Mutational analysis of an antibody Fv modelled against thioredoxin domain-containing protein 17

The target, thioredoxin domain-containing protein 17, had the sequence: MAHYEEVNVRGYDEFCQAVSERKGKDIFAYFSGDKDASGKSWCPDCVTAEPIVRGQMSHLPEGSVFIYCQVGERAYWKDSTNAFKKTLKLSGVPTLLRYGTPQKLVEEECFKADLVRMMFTED

The starting Fv had these heavy and light variable domains: VH: QVQLQQSGSEMARPGASVKLPCKASGDKFEYYYMHWVKQRHGHGPEWIGNILPYSGRTNYAEKFKNKVTLTVDRSSRTVYMHLSRLTSEDSAVYYCTRFGPRRGRSYWGQGTSLTVSS VL: DILMTQTPLSLPVSLGDQASISCRSSQNFLELFGNNYVEWYLQRPGQSPKLLIYKASKRASGVPDRFSGSGSGTDFTLKISRVEAEDLGIYYCFQLTMFPYTFGGGTKLEIK

Co-folded model of the target and the binder:
């Protein structure tokens, strides 16, 4: 049975800590606008993409890590100097990426289940 | 199985432009990045850039950013590499290729030999 | 850009010899990127490159077990335990961790 670890973090520092603890593993990261008290992200595309991404997680490689990262509040995200944009070169949310490569799915690309699956399996 | 079909030879004059095709066979064309690689005679390969056919989103090495444009025709399952303002430095074999970091799969076209001469 | 430096540039061998080819990166892949996405290719004359090793140490499908890859971080090695005639050609290391993806300069494996 394939096993993966899911890690939930918020903000760039927690993301970096989670990555540093898991060197050598296949790390996939999903970046979403923060959820409010009702559990709904301020990012409508993130709301749409999340169930699609989660629907493909059975295809994650054995021993891999999936990091769910809330990037912060909308105002922080809109600041073009935020750490996610400067260091990870994120251009939008949602973003799904394979950490340690420049391979990304951005915004509406995350709506396509076949692309998400290919990101996880990359044959 | 994936096969990548390229033209064999192309000739052009300095200052002209060319459009090199790479036609993919097999399923799931839209969901795999297509990469392009330049190899001058007697030199090692250089990665040019890639395109995701589903969205048309591209990435380019800085060296090629003002030389190369990648496009896709999804209906014909063909990626095109457009090279502009040709010089003799552009004479090389150009490969299209699909590869990824995880499963050890790498598919290469046979290459297009481009000769730029006056 | 990540520089991939191969040594030697030329490696003359007799058939049956062991061969060892080195590739050094200008960046530590494990520390900076969390993994070693380095590949080795063989290019025979007139042919496209063919994948031998991926993720630094894993053999691609159909590649004989006389090929092995090792290394982590900055230093990567390809070894051939017993060179056969079909192994002659130019070997390239390749990183696919950071754009632009970059190849090493190549090592020509040739008969003495």
């Amino acid at each position: 049975m394939a096993h993966y670890e899911e890690v939930n973090v918020r903000g760039y520092d927690e993301f970096c800590q989670a990555v540093s603890e898991r060197k050598g593993k296949d790390i996939f990261a999903y970046f979403s606008g923060d959820k409010d008290a009702s559990g709904k992200s301020w990012c409508p595309d993130c709301v749409t993409a999340e169930p699609i991404v989660r629907g493909q997680m059975s295809h994650l490689p054995e021993g891999s890590v999936f990091i769910y990262c809330q990037v912060g509040e909308r105002a922080y995200w809109k600041d073009s100097t935020n750490a996610f944009k400067k260091t990870l070169k994120l251009s939008g949310v949602p973003t799904l990426l394979r950490y340690g490569t420049p391979q990304k799915l951005v915004e509406e690309e995350c709506f396509k289940a076949d692309l998400v699956r290919m990101m996880f399996t990359e044959d | 199985q994936v096969q990548l079909q390229q033209s064999g030879s192309e000739m052009a004059r300095p200052g002209a432009s060319v459009k090199l095709p790479c036609k993919a066979s097999g399923d799931k064309f839209e969901y795999y990045y297509m990469h392009w690689v330049k190899q001058r005679h007697g030199h090692g390969p250089e990665w040019i850039g890639n395109i995701l056919p589903y969205s048309g989103r591209t990435n380019y090495a800085e060296k090629f950013k003002n030389k190369v444009t990648l496009t896709v025709d999804r209906s014909s399952r063909t990626v095109y590499m457009h090279l502009s303002r040709l010089t003799s430095e552009d004479s090389a074999v150009y490969y299209c290729t699909r590869f990824g970091p995880r499963r050890g799969r790498s598919y290469w076209g046979q290459g297009t030999s481009l000769t730029v001469s006056s | 850009d990540i520089l991939m430096t191969q040594t030697p540039l030329s490696l003359p061998v007799s058939l049956g010899d062991q061969a060892s080819i080195s590739c050094r990166s200008s960046q530590n892949f494990l520390e900076l990127f969390g993994n070693n996405y380095v590949e080795w290719y063989l290019q025979r004359p007139g042919q496209s490159p063919k994948l031998l090793i991926y993720k630094a140490s894993k053999r691609a499908s159909g590649v004989p077990d006389r090929f092995s890859g090792s290394g982590s971080g900055t230093d990567f090695t390809l070894k051939i335990s017993r060179v056969e005639a079909e192994d002659l050609g130019i070997y390239y290391c390749f990183q696919l961790t950071m754009f632009p993806y970059t190849f090493g300069g190549g090592t020509k494996l040739e008969i003495k």

The heavy chain lay against the target's helical residues Glu109, Leu115 and Met118, with CDR-H3 near Arg98 and Glu122. The light chain covered the target loops around Asp26 and Pro102. Numbering is sequential along each chain, and antibody residues are marked heavy or light. All structures and binding effects were computed, and none was measured.

The first variant, heavy Ser55Ile, replaced a CDR-H2 serine that hydrogen-bonded to target Glu109. Predicted affinity was essentially unchanged, and the starting design remained the current lead. Isoleucine rested against target Glu109 and Leu115, so added nonpolar contact may have offset the lost bond.

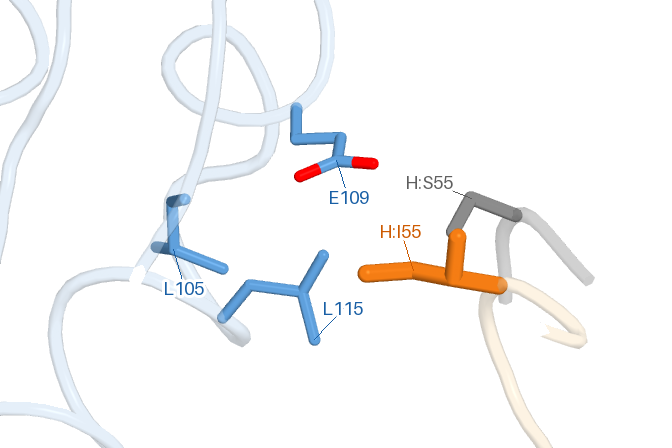
Heavy Ser55Ile beside target Glu109 and Leu115, with the old side chain gray, the new one orange and target residues blue. Each close-up shows one of several predicted models, with close polar atoms joined by dashes; a bond that most other predictions lack is treated as absent in the text.

Light Leu32Asn altered a CDR-L1 residue that only grazed target Tyr99. It was predicted to strengthen binding and became the current lead. Asparagine was equally peripheral, although heavy Arg102 gained contact with target Asp26. A polar residue may suit this edge better, but the local contacts did not explain the gain.

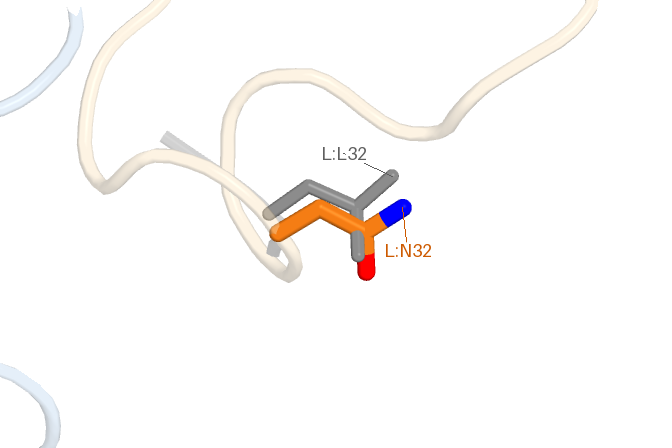
Light Leu32Asn, with no target residue close enough to be drawn.

Heavy Phe99Trp + heavy Gly100Asn + light Glu31Lys changed, respectively, a residue without steady contact, a glycine skimming target Gln103 and Glu122, and a salt-bridge partner of target Lys23. The variant scored below the current lead and was dropped. Heavy Asn100 reached target Asp123, while the other new residues made no lasting contact. Reversing the charge opposite target Lys23 was a plausible cost, though it was not tested alone.

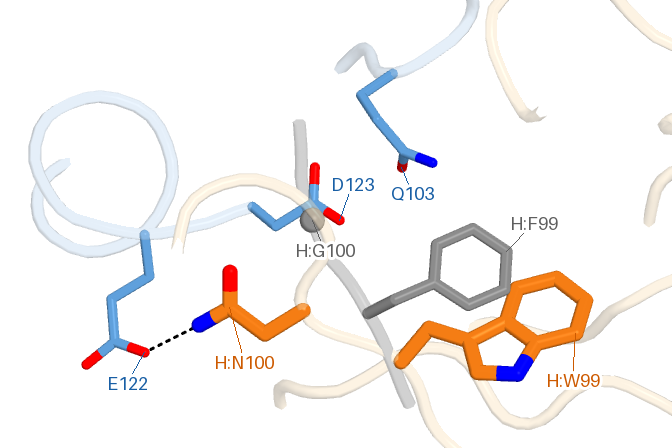
Heavy Gly100Asn and Phe99Trp with target Gln103, Glu122 and Asp123.

In heavy Tyr32Ile + Tyr54Ile + Phe99Leu, the first tyrosine had touched target Met118 and hydrogen-bonded to the Asp123 backbone, the second had covered target Lys112 and Leu115, and the phenylalanine had no stable partner. Predicted affinity decreased. Heavy Ile54 kept its predecessor's partners, but heavy Ile32 retained only target Met118. Shorter reach and the missing hydroxyl may have contributed.

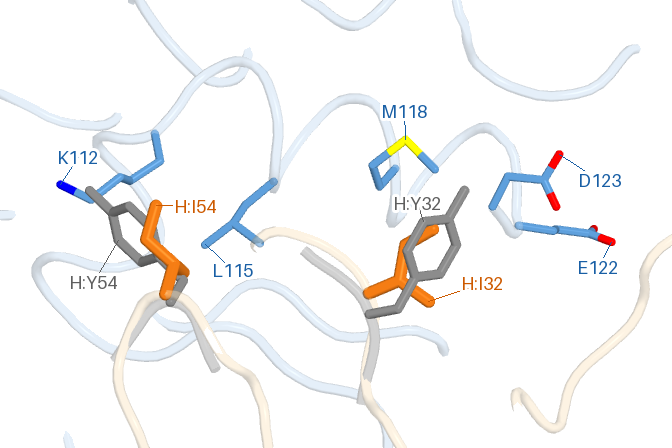
Heavy Tyr32Ile and Tyr54Ile near target Lys112, Leu115, Met118 and Asp123.

Heavy Tyr31Glu removed a CDR-H1 ring lying across target Lys112, Asp114 and Leu115. This mutation was predicted to weaken binding. Glutamate touched target Leu115 and Met118 but left Lys112 and brought its negative charge close to Asp114. Repulsion and the loss of a broad aromatic surface were the likely causes.

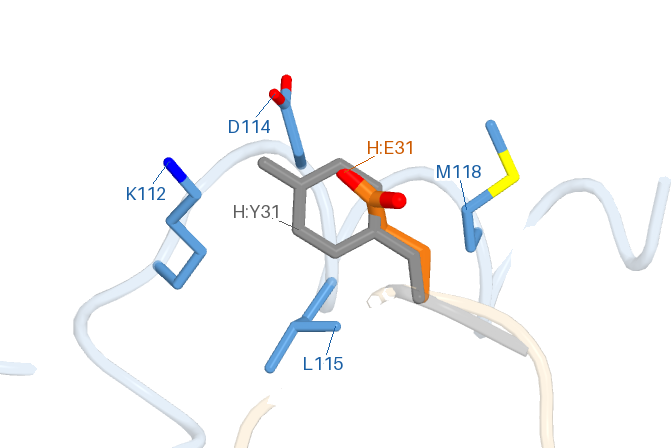
Heavy Tyr31Glu among target Lys112, Asp114, Leu115 and Met118.

Heavy Arg57Pro + light Phe33Leu + light Leu96Phe replaced an arginine that formed a salt bridge with target Glu109 and a hydrogen bond to the Lys104 backbone. The two light residues had brushed the target's Tyr99–Pro102 loop. Predicted affinity fell sharply. Light Leu33 settled against target Tyr99 and light Phe96 stayed marginal, while proline made neither of the arginine's bonds. That loss, perhaps with backbone strain, offered the simplest explanation.

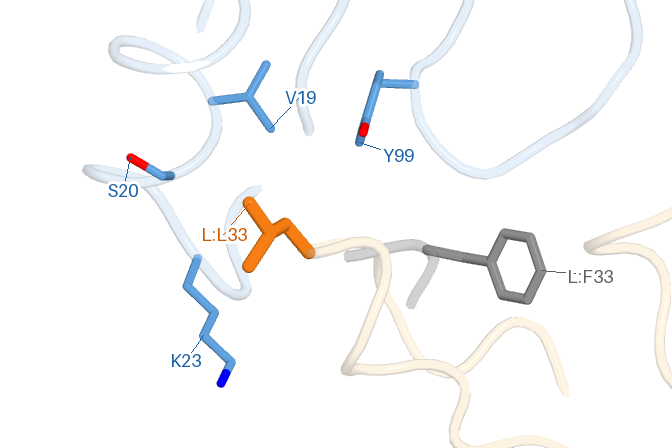
Light Phe33Leu near target Lys23 and Tyr99, with the old binder laid onto the new pose.

Heavy Tyr31Ile + Tyr54Ile exchanged both rings that lay over target Lys112 and Leu115. The pair scored below the current lead. Heavy Ile31 touched only target Leu115, and heavy Ile54 only target Lys112. Hydrophobicity alone seemed insufficient here, probably because a compact, branched side chain covers less of the helix than a ring.

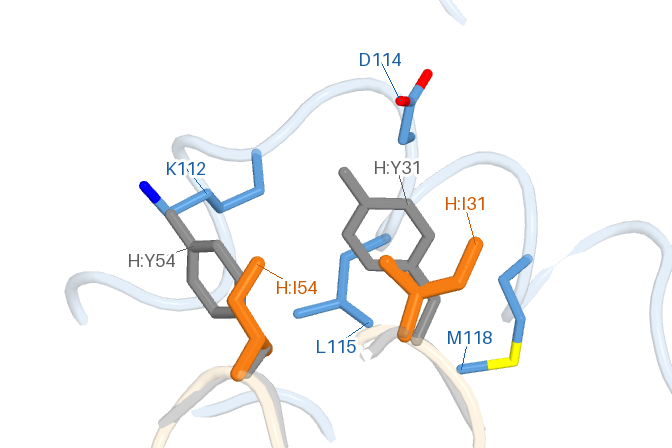
Heavy Tyr31Ile and Tyr54Ile facing target Lys112, Asp114 and Leu115.

Heavy Tyr33Phe + Pro101Ser removed a hydroxyl bonded to the target Lys104 backbone and a CDR-H3 proline touching target Arg98, Thr101, Gln103 and Glu122. Predicted affinity increased, making this the current lead. Heavy Phe33 lay against target Met118, a favorable pairing of aromatic ring and methionine, while the serine barely reached target Thr121. That packing or a freer CDR-H3 may have helped, but their shares could not be separated.

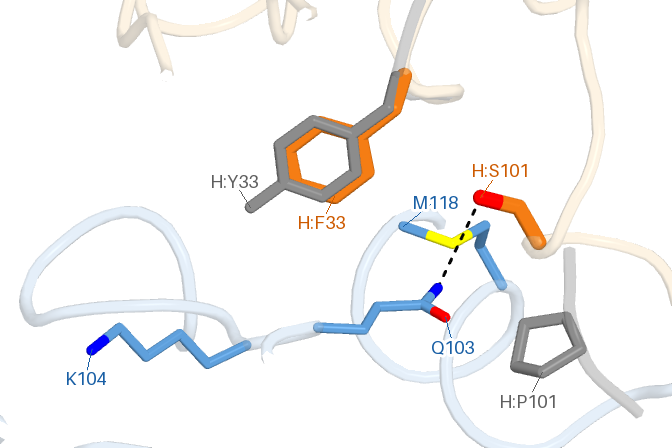
Heavy Pro101Ser and Tyr33Phe near target Gln103, Lys104 and Met118, with the old binder laid onto the new pose.

Heavy Tyr32Asp + light Thr97Asp introduced acids at a tyrosine resting on target Met118 and a threonine at the fringe of target Gly100–Pro102. The combination was predicted to weaken binding. Both aspartates made only glancing contact, and heavy Phe33 also lost target Met118. Short, charged side chains probably suited these largely uncharged surfaces poorly.

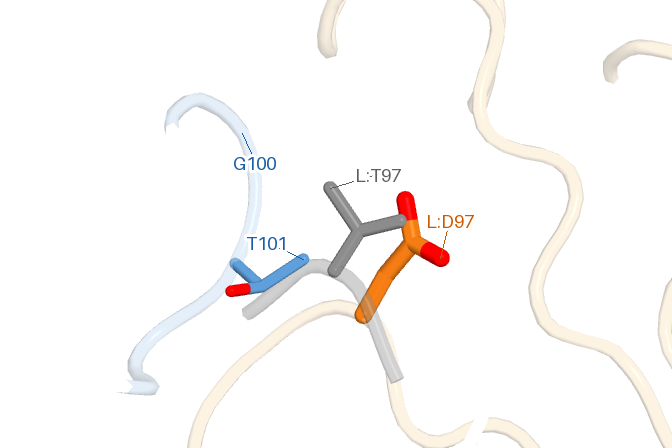
Light Thr97Asp beside target Gly100 and Thr101.

Heavy Leu52Trp + Ser55Thr + Arg57Ser changed CDR-H2 residues that converged on target Glu109. The leucine also touched target Leu115, and the arginine target Lys104 and Val106. The variant scored far below the current lead, and no reliable binding orientation emerged. Crowding by tryptophan or loss of the arginine's bonds could have been responsible, but there were no dependable contacts to judge from.

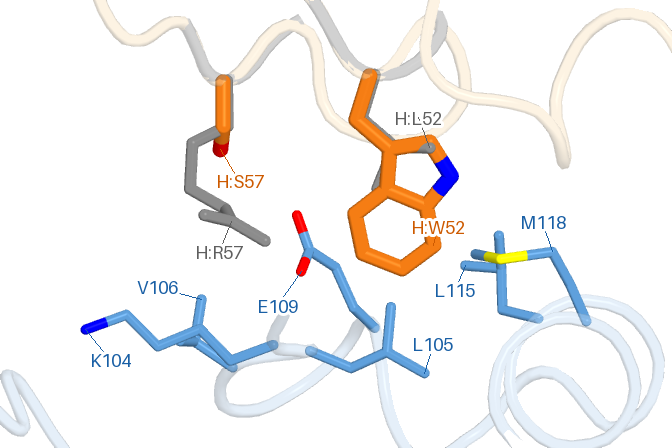
Heavy Leu52Trp and Arg57Ser near target Lys104, Glu109 and Leu115, with the variant laid onto the earlier design's pose.

Heavy Phe33Tyr + light Asn32Leu reverted the phenylalanine on target Met118 and an asparagine that by then had no steady contact. Predicted affinity dropped steeply. The tyrosine regained its bond to the target Lys104 backbone, the leucine grazed target Tyr99, and light Asn35 lost target Gly24 and Lys25. Since heavy Ser101 was retained, it apparently could not sustain the earlier gains alone.

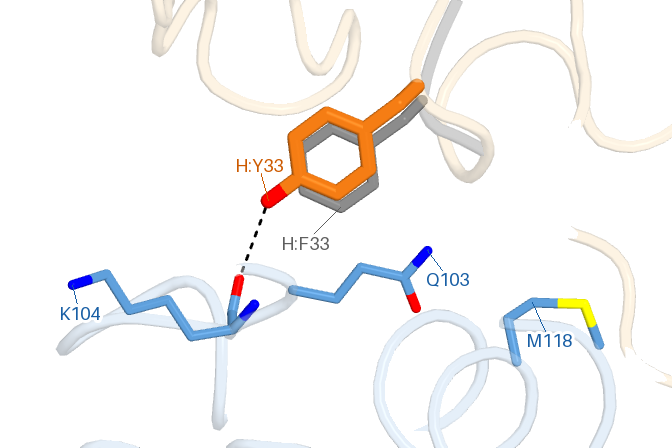
Heavy Phe33Tyr with target Gln103, Lys104 and Met118.

Heavy Tyr32Lys + light Lys55Ile replaced the tyrosine on target Met118 and a CDR-L2 lysine paired with target Asp26. The variant scored about level with the current lead and was not adopted. Heavy Lys32 kept contact with target Met118, presumably through its long aliphatic stem, while light Ile55 had no steady partner. The salt bridge was either dispensable or offset by gains such as a hydrogen bond from heavy Tyr31 to target Asp114.

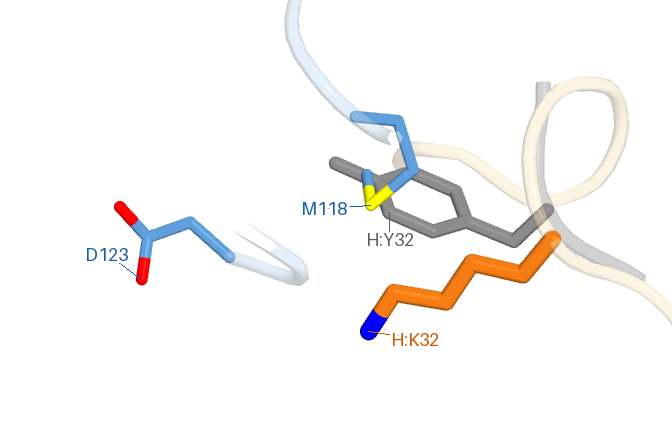
Heavy Tyr32Lys near target Met118 and Asp123.

Heavy Tyr32Met + light Tyr37Trp + light Phe99Met altered aromatic residues on both chains. Heavy Tyr32 had touched target Met118 and light Phe99 target Pro102, while light Tyr37 had hydrogen-bonded to target Asp26 and lain against Arg98, Gly100 and Thr101. Binding was predicted to weaken greatly, and the complex could not be modelled with confidence. Tryptophan may have been too bulky for the tyrosine's niche, although no single mutation could be blamed.

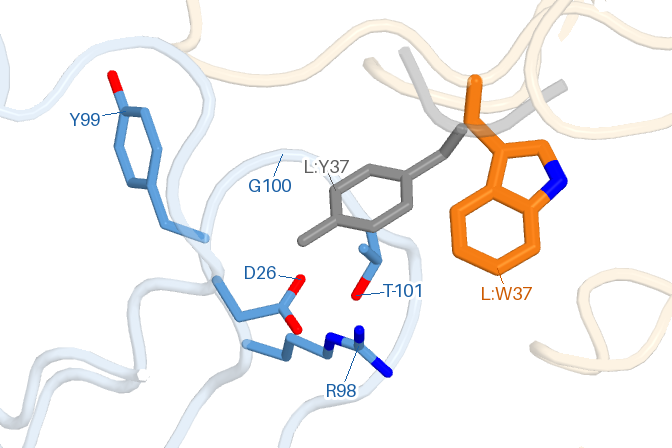
Light Tyr37Trp with target Asp26, Arg98, Gly100 and Thr101.

Heavy Ser101Leu + light Met98Ile changed residues in slight contact with target Thr121 and Pro102, respectively. The result scored well below the current lead. The leucine's backbone bonded to target Asp123 and the isoleucine remained marginal, but heavy Phe33 lost target Met118, and light Gly34 and Asn35 lost target Gly24. Added bulk in CDR-H3 may have shifted the whole interface.

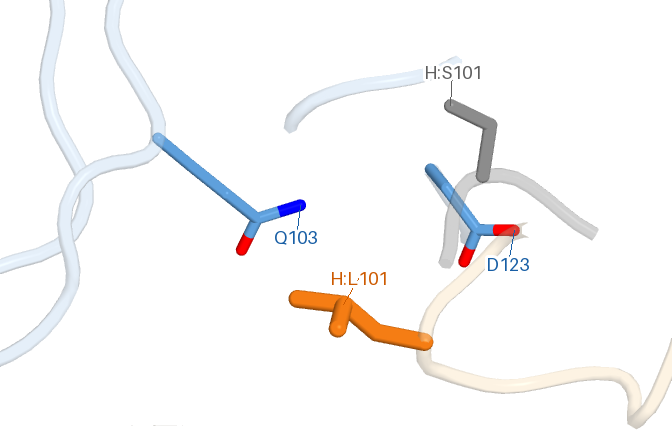
Heavy Ser101Leu near target Gln103 and Asp123, with the old binder laid onto the new pose.

Heavy Arg102Ile + heavy Arg103Lys + light Phe33Tyr replaced arginines that by then only skirted the target's Thr121–Asp123 tail, and a ring brushing target Tyr99 and Gly100. Predicted affinity rose, and the variant became the current lead. Heavy Ile102 nestled among target Asp26, Phe28, Pro61, Arg98 and Glu122, and heavy Lys103 formed a salt bridge with target Asp123. Both bonded through their backbones to target Glu122, while light Tyr33 stayed peripheral. Filling a partly hydrophobic pocket without bringing a positive charge near target Arg98 probably helped, though the mutations were not separated.

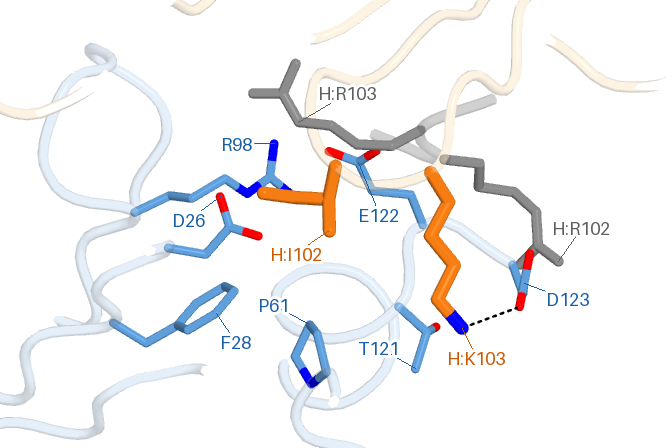
Heavy Arg102Ile and Arg103Lys with target Phe28, Pro61, Arg98, Glu122 and Asp123, with the old binder laid onto the new pose.

Heavy Tyr32Leu + Ser101Arg removed a tyrosine touching target Met118 and again bonded to the Asp123 backbone, and a serine now hydrogen-bonded to target Arg98 and Glu122. Predicted affinity decreased markedly. Leucine kept target Met118 but lost Asp123, and arginine gained a salt bridge with target Glu122 while sitting close to the like-charged Arg98. Both larger replacements for heavy Ser101 thus appeared in poorly scoring variants, suggesting limited room there.

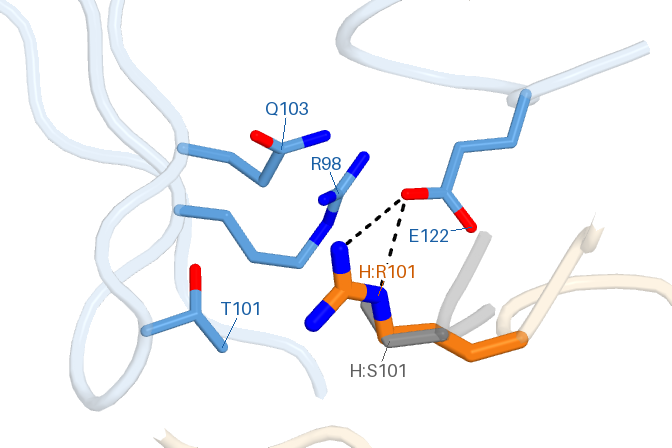
Heavy Ser101Arg among target Arg98, Thr101, Gln103 and Glu122.

The best design carried heavy Tyr33Phe + Pro101Ser + Arg102Ile + Arg103Lys and light Leu32Asn + Phe33Tyr. It had a confidently modelled interface and scored far above the starting Fv. Its sequences were: VH: QVQLQQSGSEMARPGASVKLPCKASGDKFEYYFMHWVKQRHGHGPEWIGNILPYSGRTNYAEKFKNKVTLTVDRSSRTVYMHLSRLTSEDSAVYYCTRFGSIKGRSYWGQGTSLTVSS VL: DILMTQTPLSLPVSLGDQASISCRSSQNFLENYGNNYVEWYLQRPGQSPKLLIYKASKRASGVPDRFSGSGSGTDFTLKISRVEAEDLGIYYCFQLTMFPYTFGGGTKLEIK

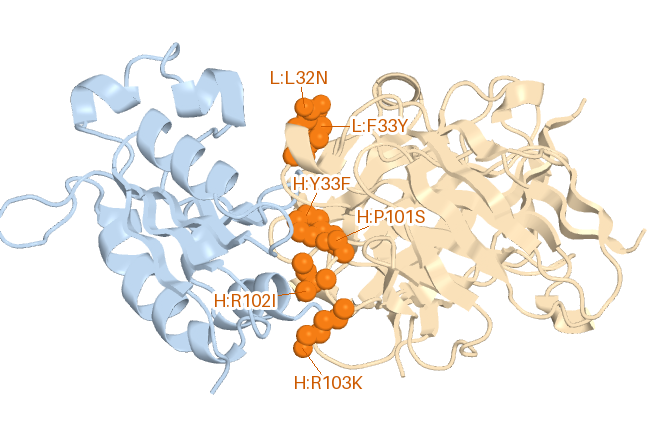
The final complex, with the target pale blue, the binder pale orange and side chains that differ from the start as orange spheres.

Overall, the predictions favored aromatic cover of the target's Lys112–Met118 surface by heavy Tyr31, Tyr32, Phe33 and Tyr54, although lysine appeared tolerated at heavy 32. They favored heavy Arg57 bridging target Glu109 and the Lys104 backbone, whereas heavy 55 accepted serine or isoleucine. In CDR-H3 they preferred a small residue at heavy 101, a branched hydrophobic one at heavy 102 beside target Phe28 and Pro61, and a base at heavy 103 facing target Asp123. The favored light chain had a polar Asn32, with Glu31 opposite target Lys23, Tyr37 at target Asp26 and aromatic rings on target Pro102. With the caveat that most mutations were tested in groups, the predictions argued against acids at heavy 31 or 32, loss of heavy Arg57, tryptophan at heavy 52 or light 37, and a bulky or positive side chain at heavy 101 beside target Arg98.